The nanobody covered a patch of surface loops on an enamine/imine deaminase, where hydrophobic side chains lay among charged residues and accessible backbone groups.

Target sequence: MKPISTKNAPAAVGPYSQAVLVKDTLYVSGQIPFVPETMTLVSDSIKDQTRQSLNNILAIVEEAGMKKENIIKCGVFMQDLGMFKDMNEVYAEFFGNHKPARFAVEVRRLPLDVLVEIDAIVVK

Starting nanobody: EVQLVESGGGLVQPGGSLTLSCAASGFTDSIIYSAWYRQAPGKKRELVAGIDSSGYAIYMDSVKGRFTISRDNAKNSVYLQMNSLRAEDTAVYYCATYYRTYRGGRRGTKLLWGQGTLVTVSS

Here is the predicted structure of the unmutated complex.
């Protein structure tokens, strides 16, 4: 297995990798909506947070030599499913005609009380 | 709303120790994560250590084993114990706190910075 790391996504600050590559499959750690350069939360907006988490995933995917269309599954963890419509609008804009498998669930708490965290499975 | 007051900076010899403190006031029930950042002359501000509301702490590699972040919920305070100080630890240290906000029926998170406290490590 090969760890993947890029400065274009938030640094791993614990016992995990940003992503792990095994053969043609990339497993991307859950991305909270931190700005990579500052390691701070992008904003308090669900739309901004969704966009930032997805961009962080994409940066890791690109570091592994893959592209957005190789993302086959996303897990979406939300603080409040009442924000689903706004999250989904940004998600749809991000992926366009590409439609990965997905779950979306409400959780009791996310790191730093962020509104959304997203992980991904990517296959070349 | 939430106000942060940093203290404990100063001049110290290499190998010495300092404790920085960050006292939060205002709506402190809203604080969910606190961190120390530092900015050395001519360098970008960098994360040093962080601690969440459960007491789980993270450290950048440059300070791991020498610095300890802790919190005292009763005093709404966060501390950075700095041991085995080196010249390269010289910087302005900033307390940062993420806190929940409630605005127009929506819950959010805001980041607040303290004013900074200077730590100088010199012979």
């Amino acid at each position: 297995m090969k760890p993947i790391s890029t400065k274009n996504a938030p640094a791993a600050v614990g016992p995990y990798s940003q992503a792990v590559l095994v053969k043609d499959t990339l497993y991307v750690s859950g991305q909270i909506p931190f700005v990579p350069e500052t390691m701070t939360l992008v904003s308090d907006s669900i739309k901004d947070q969704t966009r930032q988490s997805l961009n962080n995933i994409l940066a890791i995917v690109e570091e592994a030599g893959m592209k957005k269309e190789n993302i086959i599954k996303c897990g979406v963890f939300m603080q409040d499913l009442g924000m689903f419509k706004d999250m989904n609008e940004v998600y749809a804009e991000f992926f366009g005609n590409h439609k990965p498998a997905r779950f979306a669930v409400e959780v009791r708490r996310l790191p730093l009380d962020v509104l959304v965290e997203i992980d991904a499975i990517v296959v070349k | 709303e939430v106000q942060l007051v940093e203290s404990g900076g100063g001049l110290v010899q290499p190998g010495g120790s300092l404790t920085l403190s960050c006292a939060a006031s205002g709506f402190t029930d809203s604080i969910i994560y606190s961190a120390w950042y530092r900015q050395a002359p001519g360098k970008k501000r960098e994360l040093v250590a962080g601690i969440d509301s459960s007491g789980y702490a993270i450290y950048m590699d440059s300070v791991k084993g020498r610095f300890t972040i802790s919190r005292d919920n009763a005093k709404n305070s966060v501390y950075l114990q700095m041991n085995s100080l080196r010249a390269e630890d010289t910087a302005v240290y900033y307390c940062a706190t993420y806190y929940r906000t409630y605005r127009g029926g929506r819950r959010g998170t805001k980041l607040l910075w303290g004013q900074g406290t200077l730590v100088t490590v010199s012979s």

All structures and binding outcomes were computed, and none was checked by experiment. Numbering ran sequentially along each chain rather than by an antibody scheme, and residues belong to the binder unless marked as the target's.

## Step 1: Tyrosines and arginines

Y33I, Y98F, R100H and R103L came together. Y33 had rested against target L112, Y98 had hydrogen-bonded to the backbone of target L41, and R100 had formed a salt bridge with target D113; R103 had no regular partner. The variant was predicted to bind far more weakly than the start. It could not be placed reliably, perhaps because it sacrificed aromatic bulk, a hydroxyl and positive charge at once.

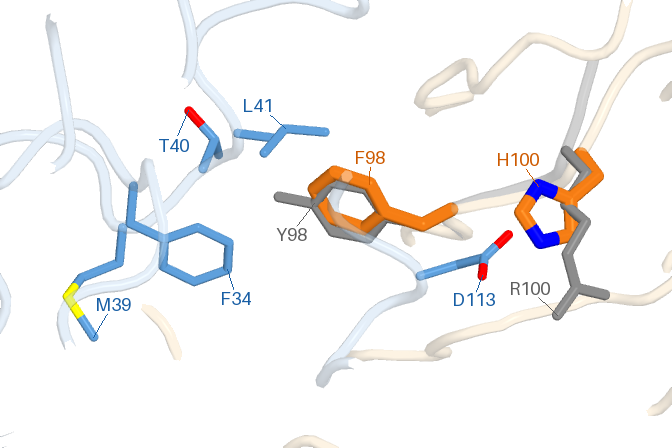
Y98F and R100H, overlaid on the earlier pose near target L41 and D113, with old side chains gray, new ones orange and target residues blue. Dashes in these pictures mark polar contacts in a single prediction; a bond that most other predictions lack is treated as absent in the text.

## Step 2: Late CDR3

R107N, T109K and L111H followed. T109 had touched target L41 and hydrogen-bonded to the backbone of target D113, L111 had met target T40, and R107 had only grazed the surface. Predicted binding weakened sharply. No dependable pose emerged; lysine and histidine may have suited these packing sites poorly.

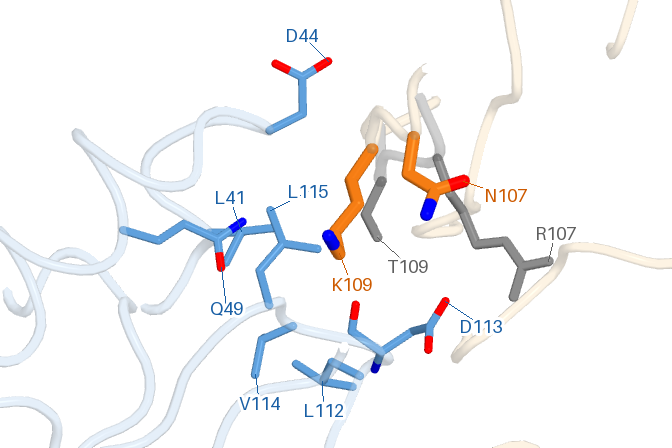
T109K and R107N, overlaid on the earlier pose near target L41 and D113.

## Step 3: Position 98

Y98I alone replaced the tyrosine that lay against target L41 and bonded to its backbone. It was expected to reduce affinity greatly. The pose became uncertain, plausibly because isoleucine has neither the ring's reach nor its hydroxyl.

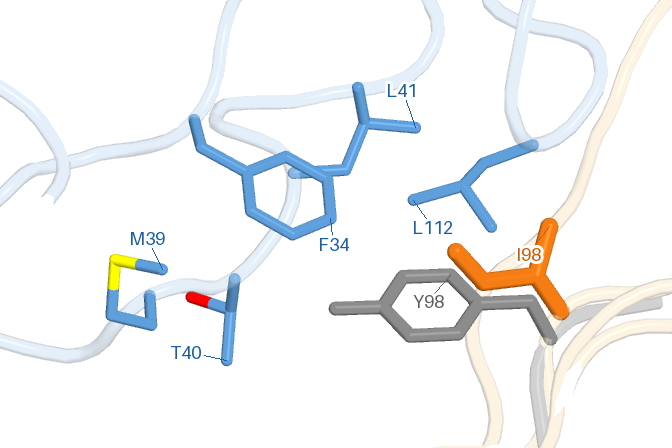
Y98I beside target F34, T40 and L41.

## Step 4: Across the CDRs

Y33E, A57P and T109A altered the ring on target L112, a position without steady contact, and the threonine at target L41 and D113. Much weaker binding was predicted, with no clear pose. A carboxylate beside leucine was a possible cost, as was losing threonine's hydroxyl.

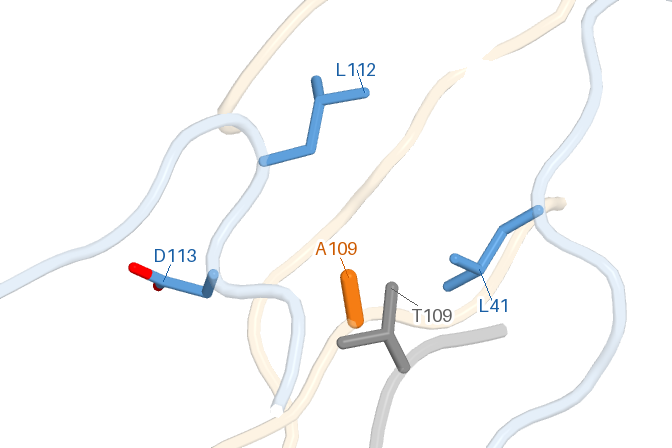
T109A near target L41, L112 and D113.

## Step 5: Arginines and threonine

Of the residues changed by R103K, R107H and T109V, only T109 had made firm contacts, with target L41 and D113. The set was predicted to weaken binding, and its placement was unresolved. Valine resembles threonine in shape but lacks its hydroxyl, which may have contributed.

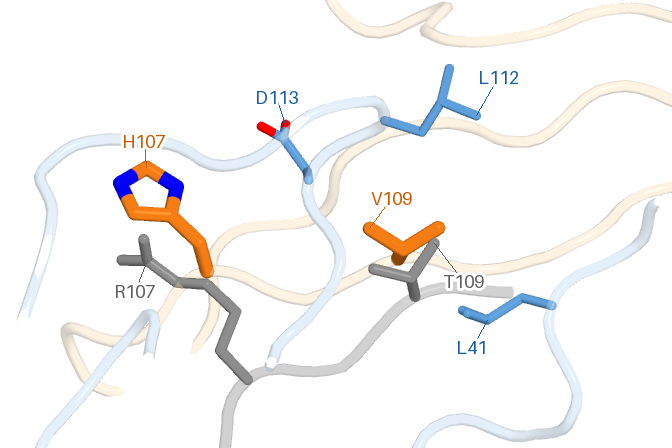
T109V and R107H near target L41 and D113.

## Step 6: Position 110

K110R exchanged a lysine that only brushed target D44. Predicted affinity was essentially unchanged, so the start remained the working design. Arginine kept both the charge and the marginal contact.

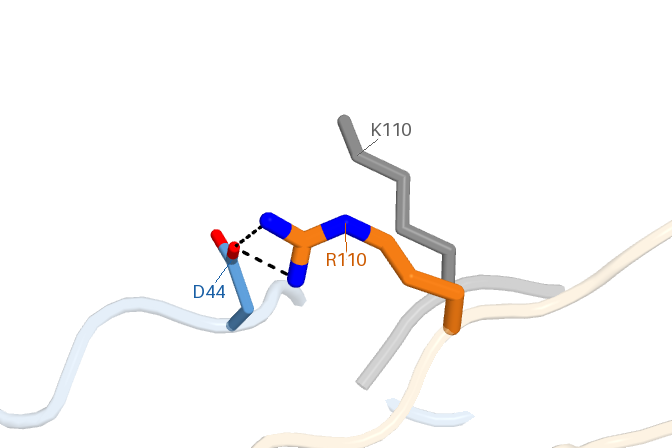
K110R beside target D44.

## Step 7: Positions 107, 108 and 111

R107F, G108N and L111Q replaced a peripheral arginine, a glycine skimming target D44 and the leucine on target T40. A large reduction in affinity was expected. Without a trustworthy pose, lost backbone freedom or poorer hydrophobic packing could only be suspected.

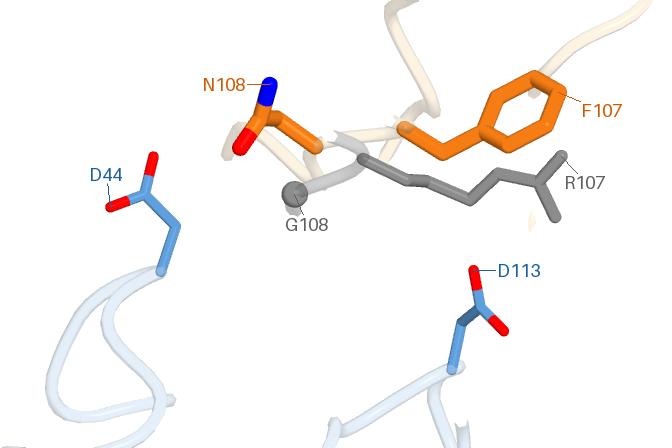
R107F and G108N, overlaid on the earlier pose near target D44 and D113.

## Step 8: Position 101

T101N changed a CDR3 residue with no consistent target contact. The variant was predicted to bind more weakly and had no settled pose. Contacts did not explain this, although threonine might have supported the loop's shape.

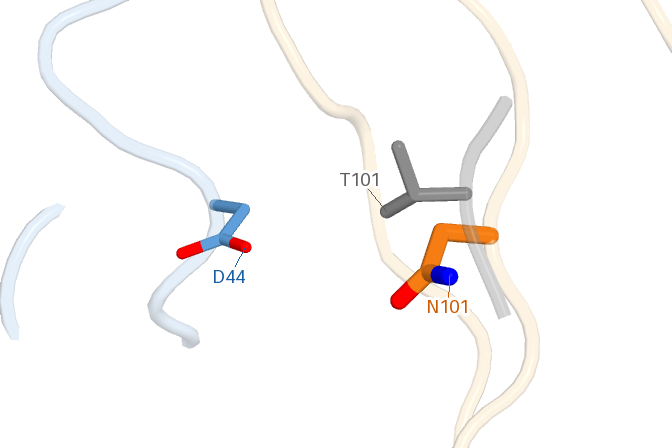
T101N with target D44.

## Step 9: Positions 29, 109 and 110

D29S, T109P and K110R combined changes to an unengaged CDR1 aspartate, the threonine at target L41 and D113, and the lysine near target D44. This variant was predicted to bind far more tightly and became the working design. P109 gave up the hydrogen bond but nestled against target L41 and D113. Y98 also reached target L112, and R106 gained a salt bridge with target D80. Since K110R alone had been neutral and S29 had no steady contact, proline was the likeliest contributor, perhaps by restraining CDR3, though this step did not isolate it.

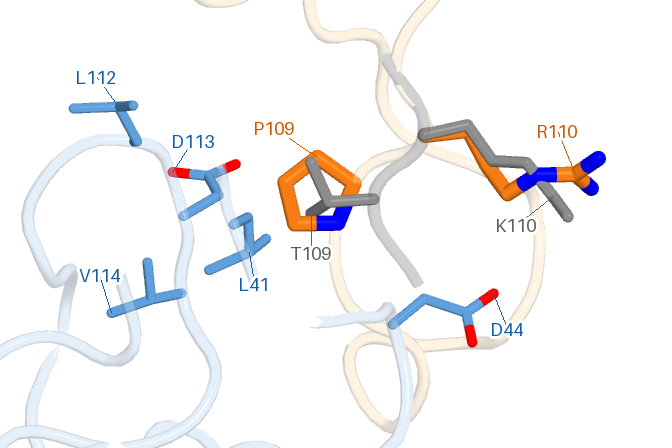
T109P and K110R near target L41, D44 and D113.

## Step 10: Rings and carboxylates

I32Y, S53H, R106E and P109E came next. I32 had contacted target L112 and D113, R106 target D80, G82 and M83, and P109 target L41 and D113; S53 had no regular partner. The mutations were expected to reduce affinity severely. No reliable pose remained, possibly because both glutamates replaced residues facing target aspartates.

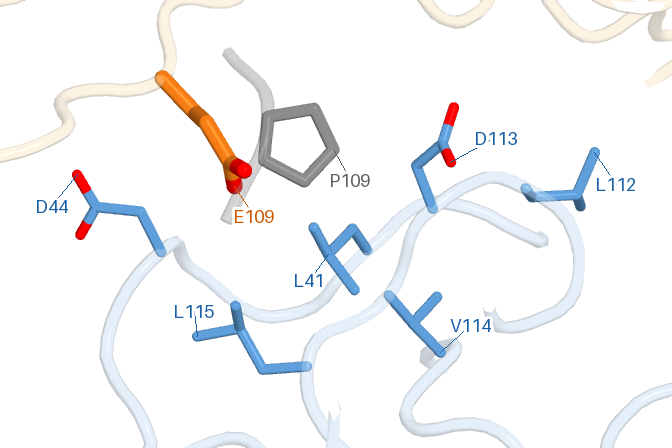
P109E near target L41, D44 and D113.

## Step 11: The middle of CDR3

G105P, R106A and G108S replaced a lightly engaged glycine, the arginine paired with target D80, and a glycine bonded backbone to backbone with target D44. Weaker binding was predicted. S108 touched target D44 and L115 and hydrogen-bonded to target Q49, while A106 still met target D80. These contacts apparently did not offset the salt bridges lost from position 106 to target D80 and from R107 to target D44.

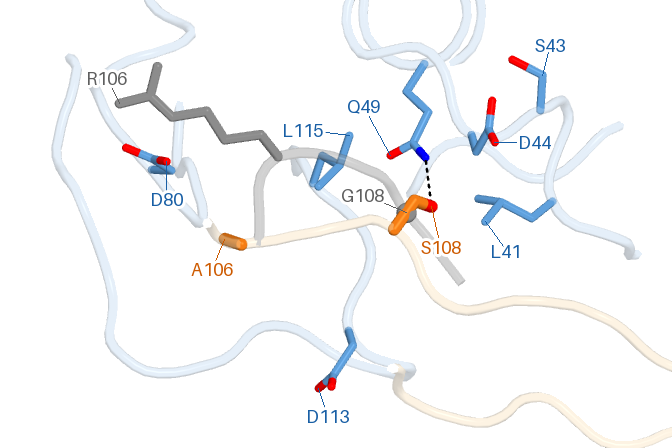
G108S and R106A near target D44, Q49 and D80.

## Step 12: CDR1 and CDR2

Among the sites of Y33W, S34T, S53T and A57P, only Y33 had a steady contact, with target L112. The combination was expected to enhance affinity and was carried forward whole. W33 stayed on that leucine and the others remained unengaged, while Y98 lost its packing with target L112 and R107 with target D44. The broader ring may have covered the leucine better, but effects on loop shape could not be excluded.

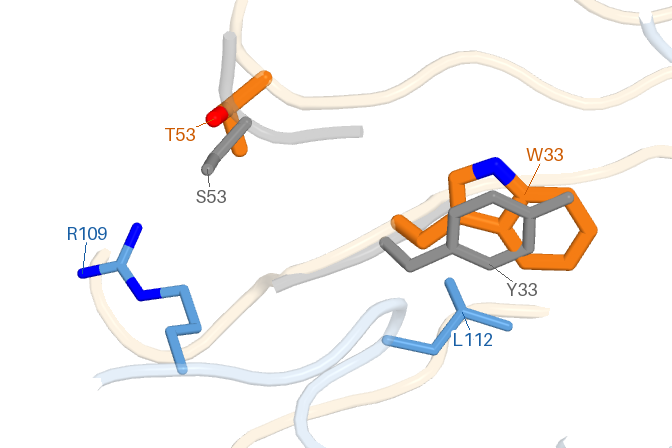
Y33W and S53T with target R109 and L112.

## Step 13: The packing residues

I32V, W33F, I58V and P109T altered the CDR1 pair on target L112, the isoleucine on target V13 and the proline on target L41 and D113. They were predicted to weaken binding greatly. T109 recovered its hydrogen bond, but V32 no longer reached target D113, R106 lost packing with target D80 and G82, and R107 lost its salt bridge to target D44. Smaller side chains and a looser CDR3 may both have mattered.

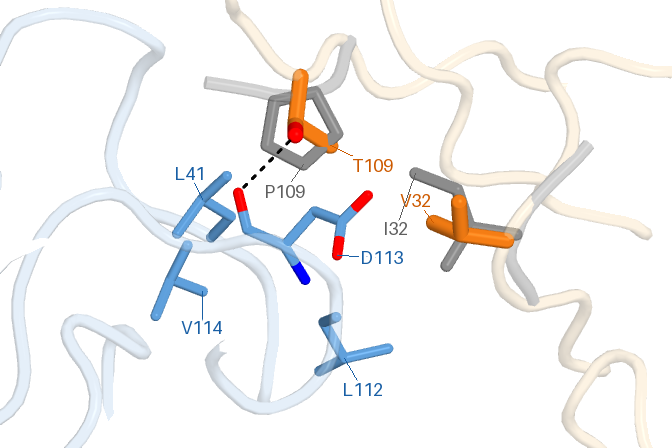
P109T and I32V near target L41, L112 and D113.

## Step 14: Position 109

P109V alone replaced the proline lying against target L41 and D113. The variant was predicted to bind much more weakly. Valine retained only target D113, and R106 and R107 suffered the same losses as in step 13. This suggested that proline's constrained backbone positioned neighbouring residues in a way hydrophobicity alone could not.

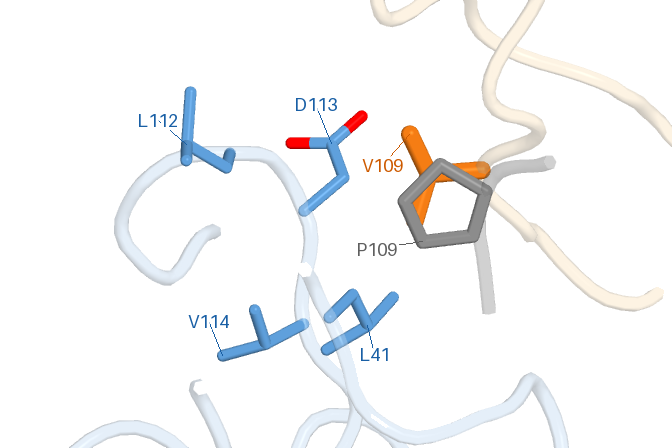
P109V beside target L41 and D113.

## Step 15: Position 106

R106E reversed the charge of the residue that paired with target D80 and lay along target G82 and M83. Reduced affinity was expected. Glutamate made only glancing contacts, probably because the aspartate now repelled it.

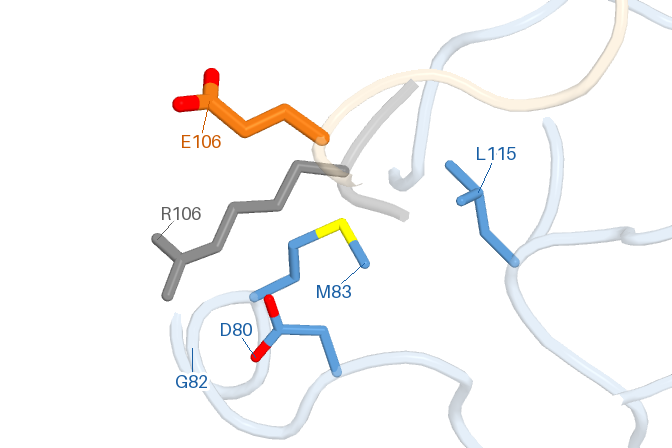
R106E near target D80, G82 and M83.

## Step 16: Position 32

I32M replaced the branched side chain touching target L112 and D113. It was predicted to strengthen binding and joined the working design. M32 kept only target L112, but the pose shifted: W33 gained packing with target V13 and F34 and a hydrogen bond to the backbone of target M39, while Y37 lost its own bond there. Flexible methionine may have let the tryptophan settle more deeply.

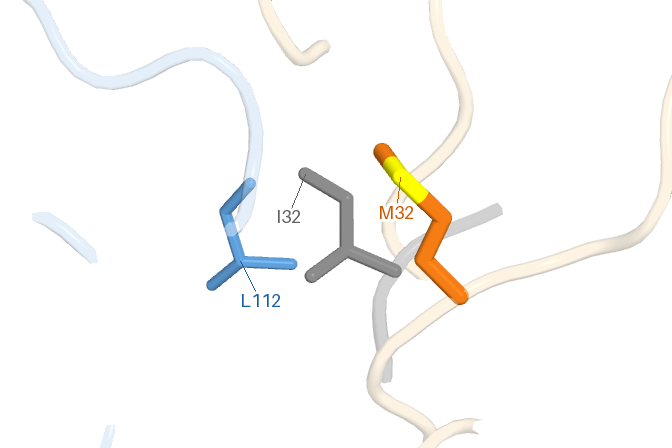
I32M beside target L112, with the old binder overlaid on the new pose.

## Step 17: Positions 32, 33 and 99

M32L, W33M and Y99K came together. M32 had touched target L112 and W33 target V13, F34, M39 and L112; Y99 had no regular partner. Predicted binding weakened steeply. In a shifted pose, L32 reached target L112 and D113, M33 held only target L112, and D52 and Y56 left target V13. Methionine probably could not replace tryptophan's broad face and hydrogen-bond donor, though the mutations were not separated.

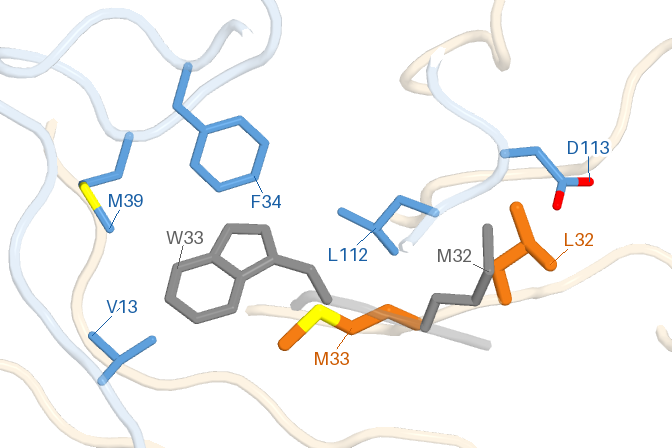
W33M and M32L near target V13, F34, M39 and L112.

## Step 18: Positions 33, 52 and 107

W33I, D52Y and R107H changed that same tryptophan, an aspartate on target V13, and an arginine that touched target D113 and bonded to the backbone of target R108. The variant was predicted to bind far more weakly. The pose moved, leaving I33 with only target L112, Y52 and H107 scarcely engaged, and Y56 off target V13 and G14. Loss of the indole ring was again a plausible part of the cause.

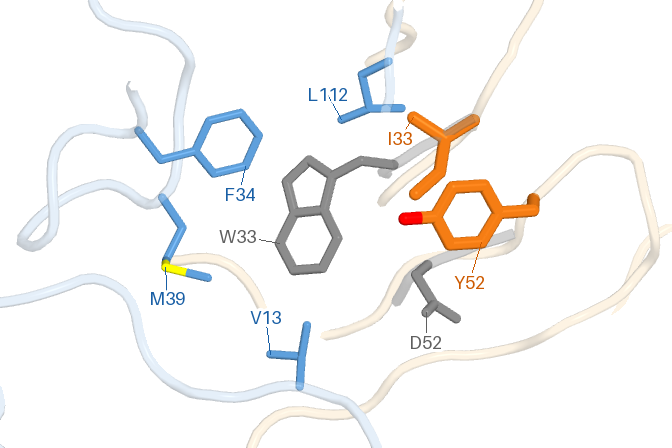
W33I and D52Y near target V13, F34, M39 and L112.

## The resulting interface

The best design, from step 16, carried D29S, I32M, Y33W, S34T, S53T, A57P, T109P and K110R, and was predicted to bind far more tightly than the start.

Final sequence: EVQLVESGGGLVQPGGSLTLSCAASGFTSSIMWTAWYRQAPGKKRELVAGIDTSGYPIYMDSVKGRFTISRDNAKNSVYLQMNSLRAEDTAVYYCATYYRTYRGGRRGPRLLWGQGTLVTVSS

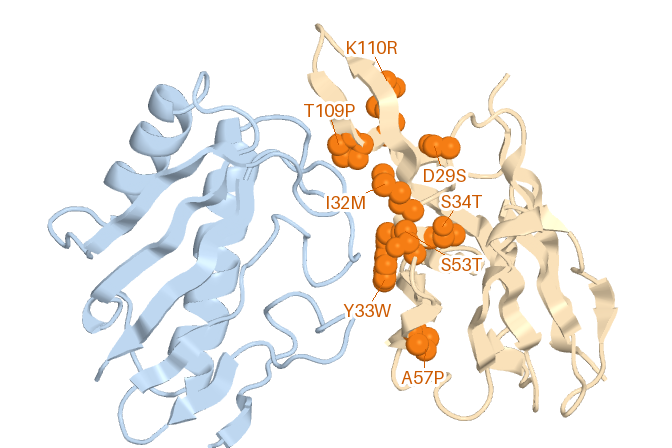
The final complex, with the target pale blue, the binder pale orange and side chains differing from the start as orange spheres.

The predictions favored a hydrophobic centre, with flexible M32 on target L112 and a large, hydrogen-bonding aromatic, W33, spanning target V13, F34, M39 and L112. At target L41, they preferred tyrosine at 98 and proline at 109. Y37 and Y56 added hydrogen bonds to the target backbone, and L111 covered target T40. Complementary charges surrounded this centre: R100, R103 and R106 paired with target D113, D44 and D80 respectively, and D61 with target K7, although only R106 was tested alone.

The predictions disfavored an acidic residue at 106, isoleucine at 98, asparagine at 101 and every tested replacement of P109. Smaller side chains at 33 and polar ones at 111 also appeared best avoided, but that evidence came only from combined mutations.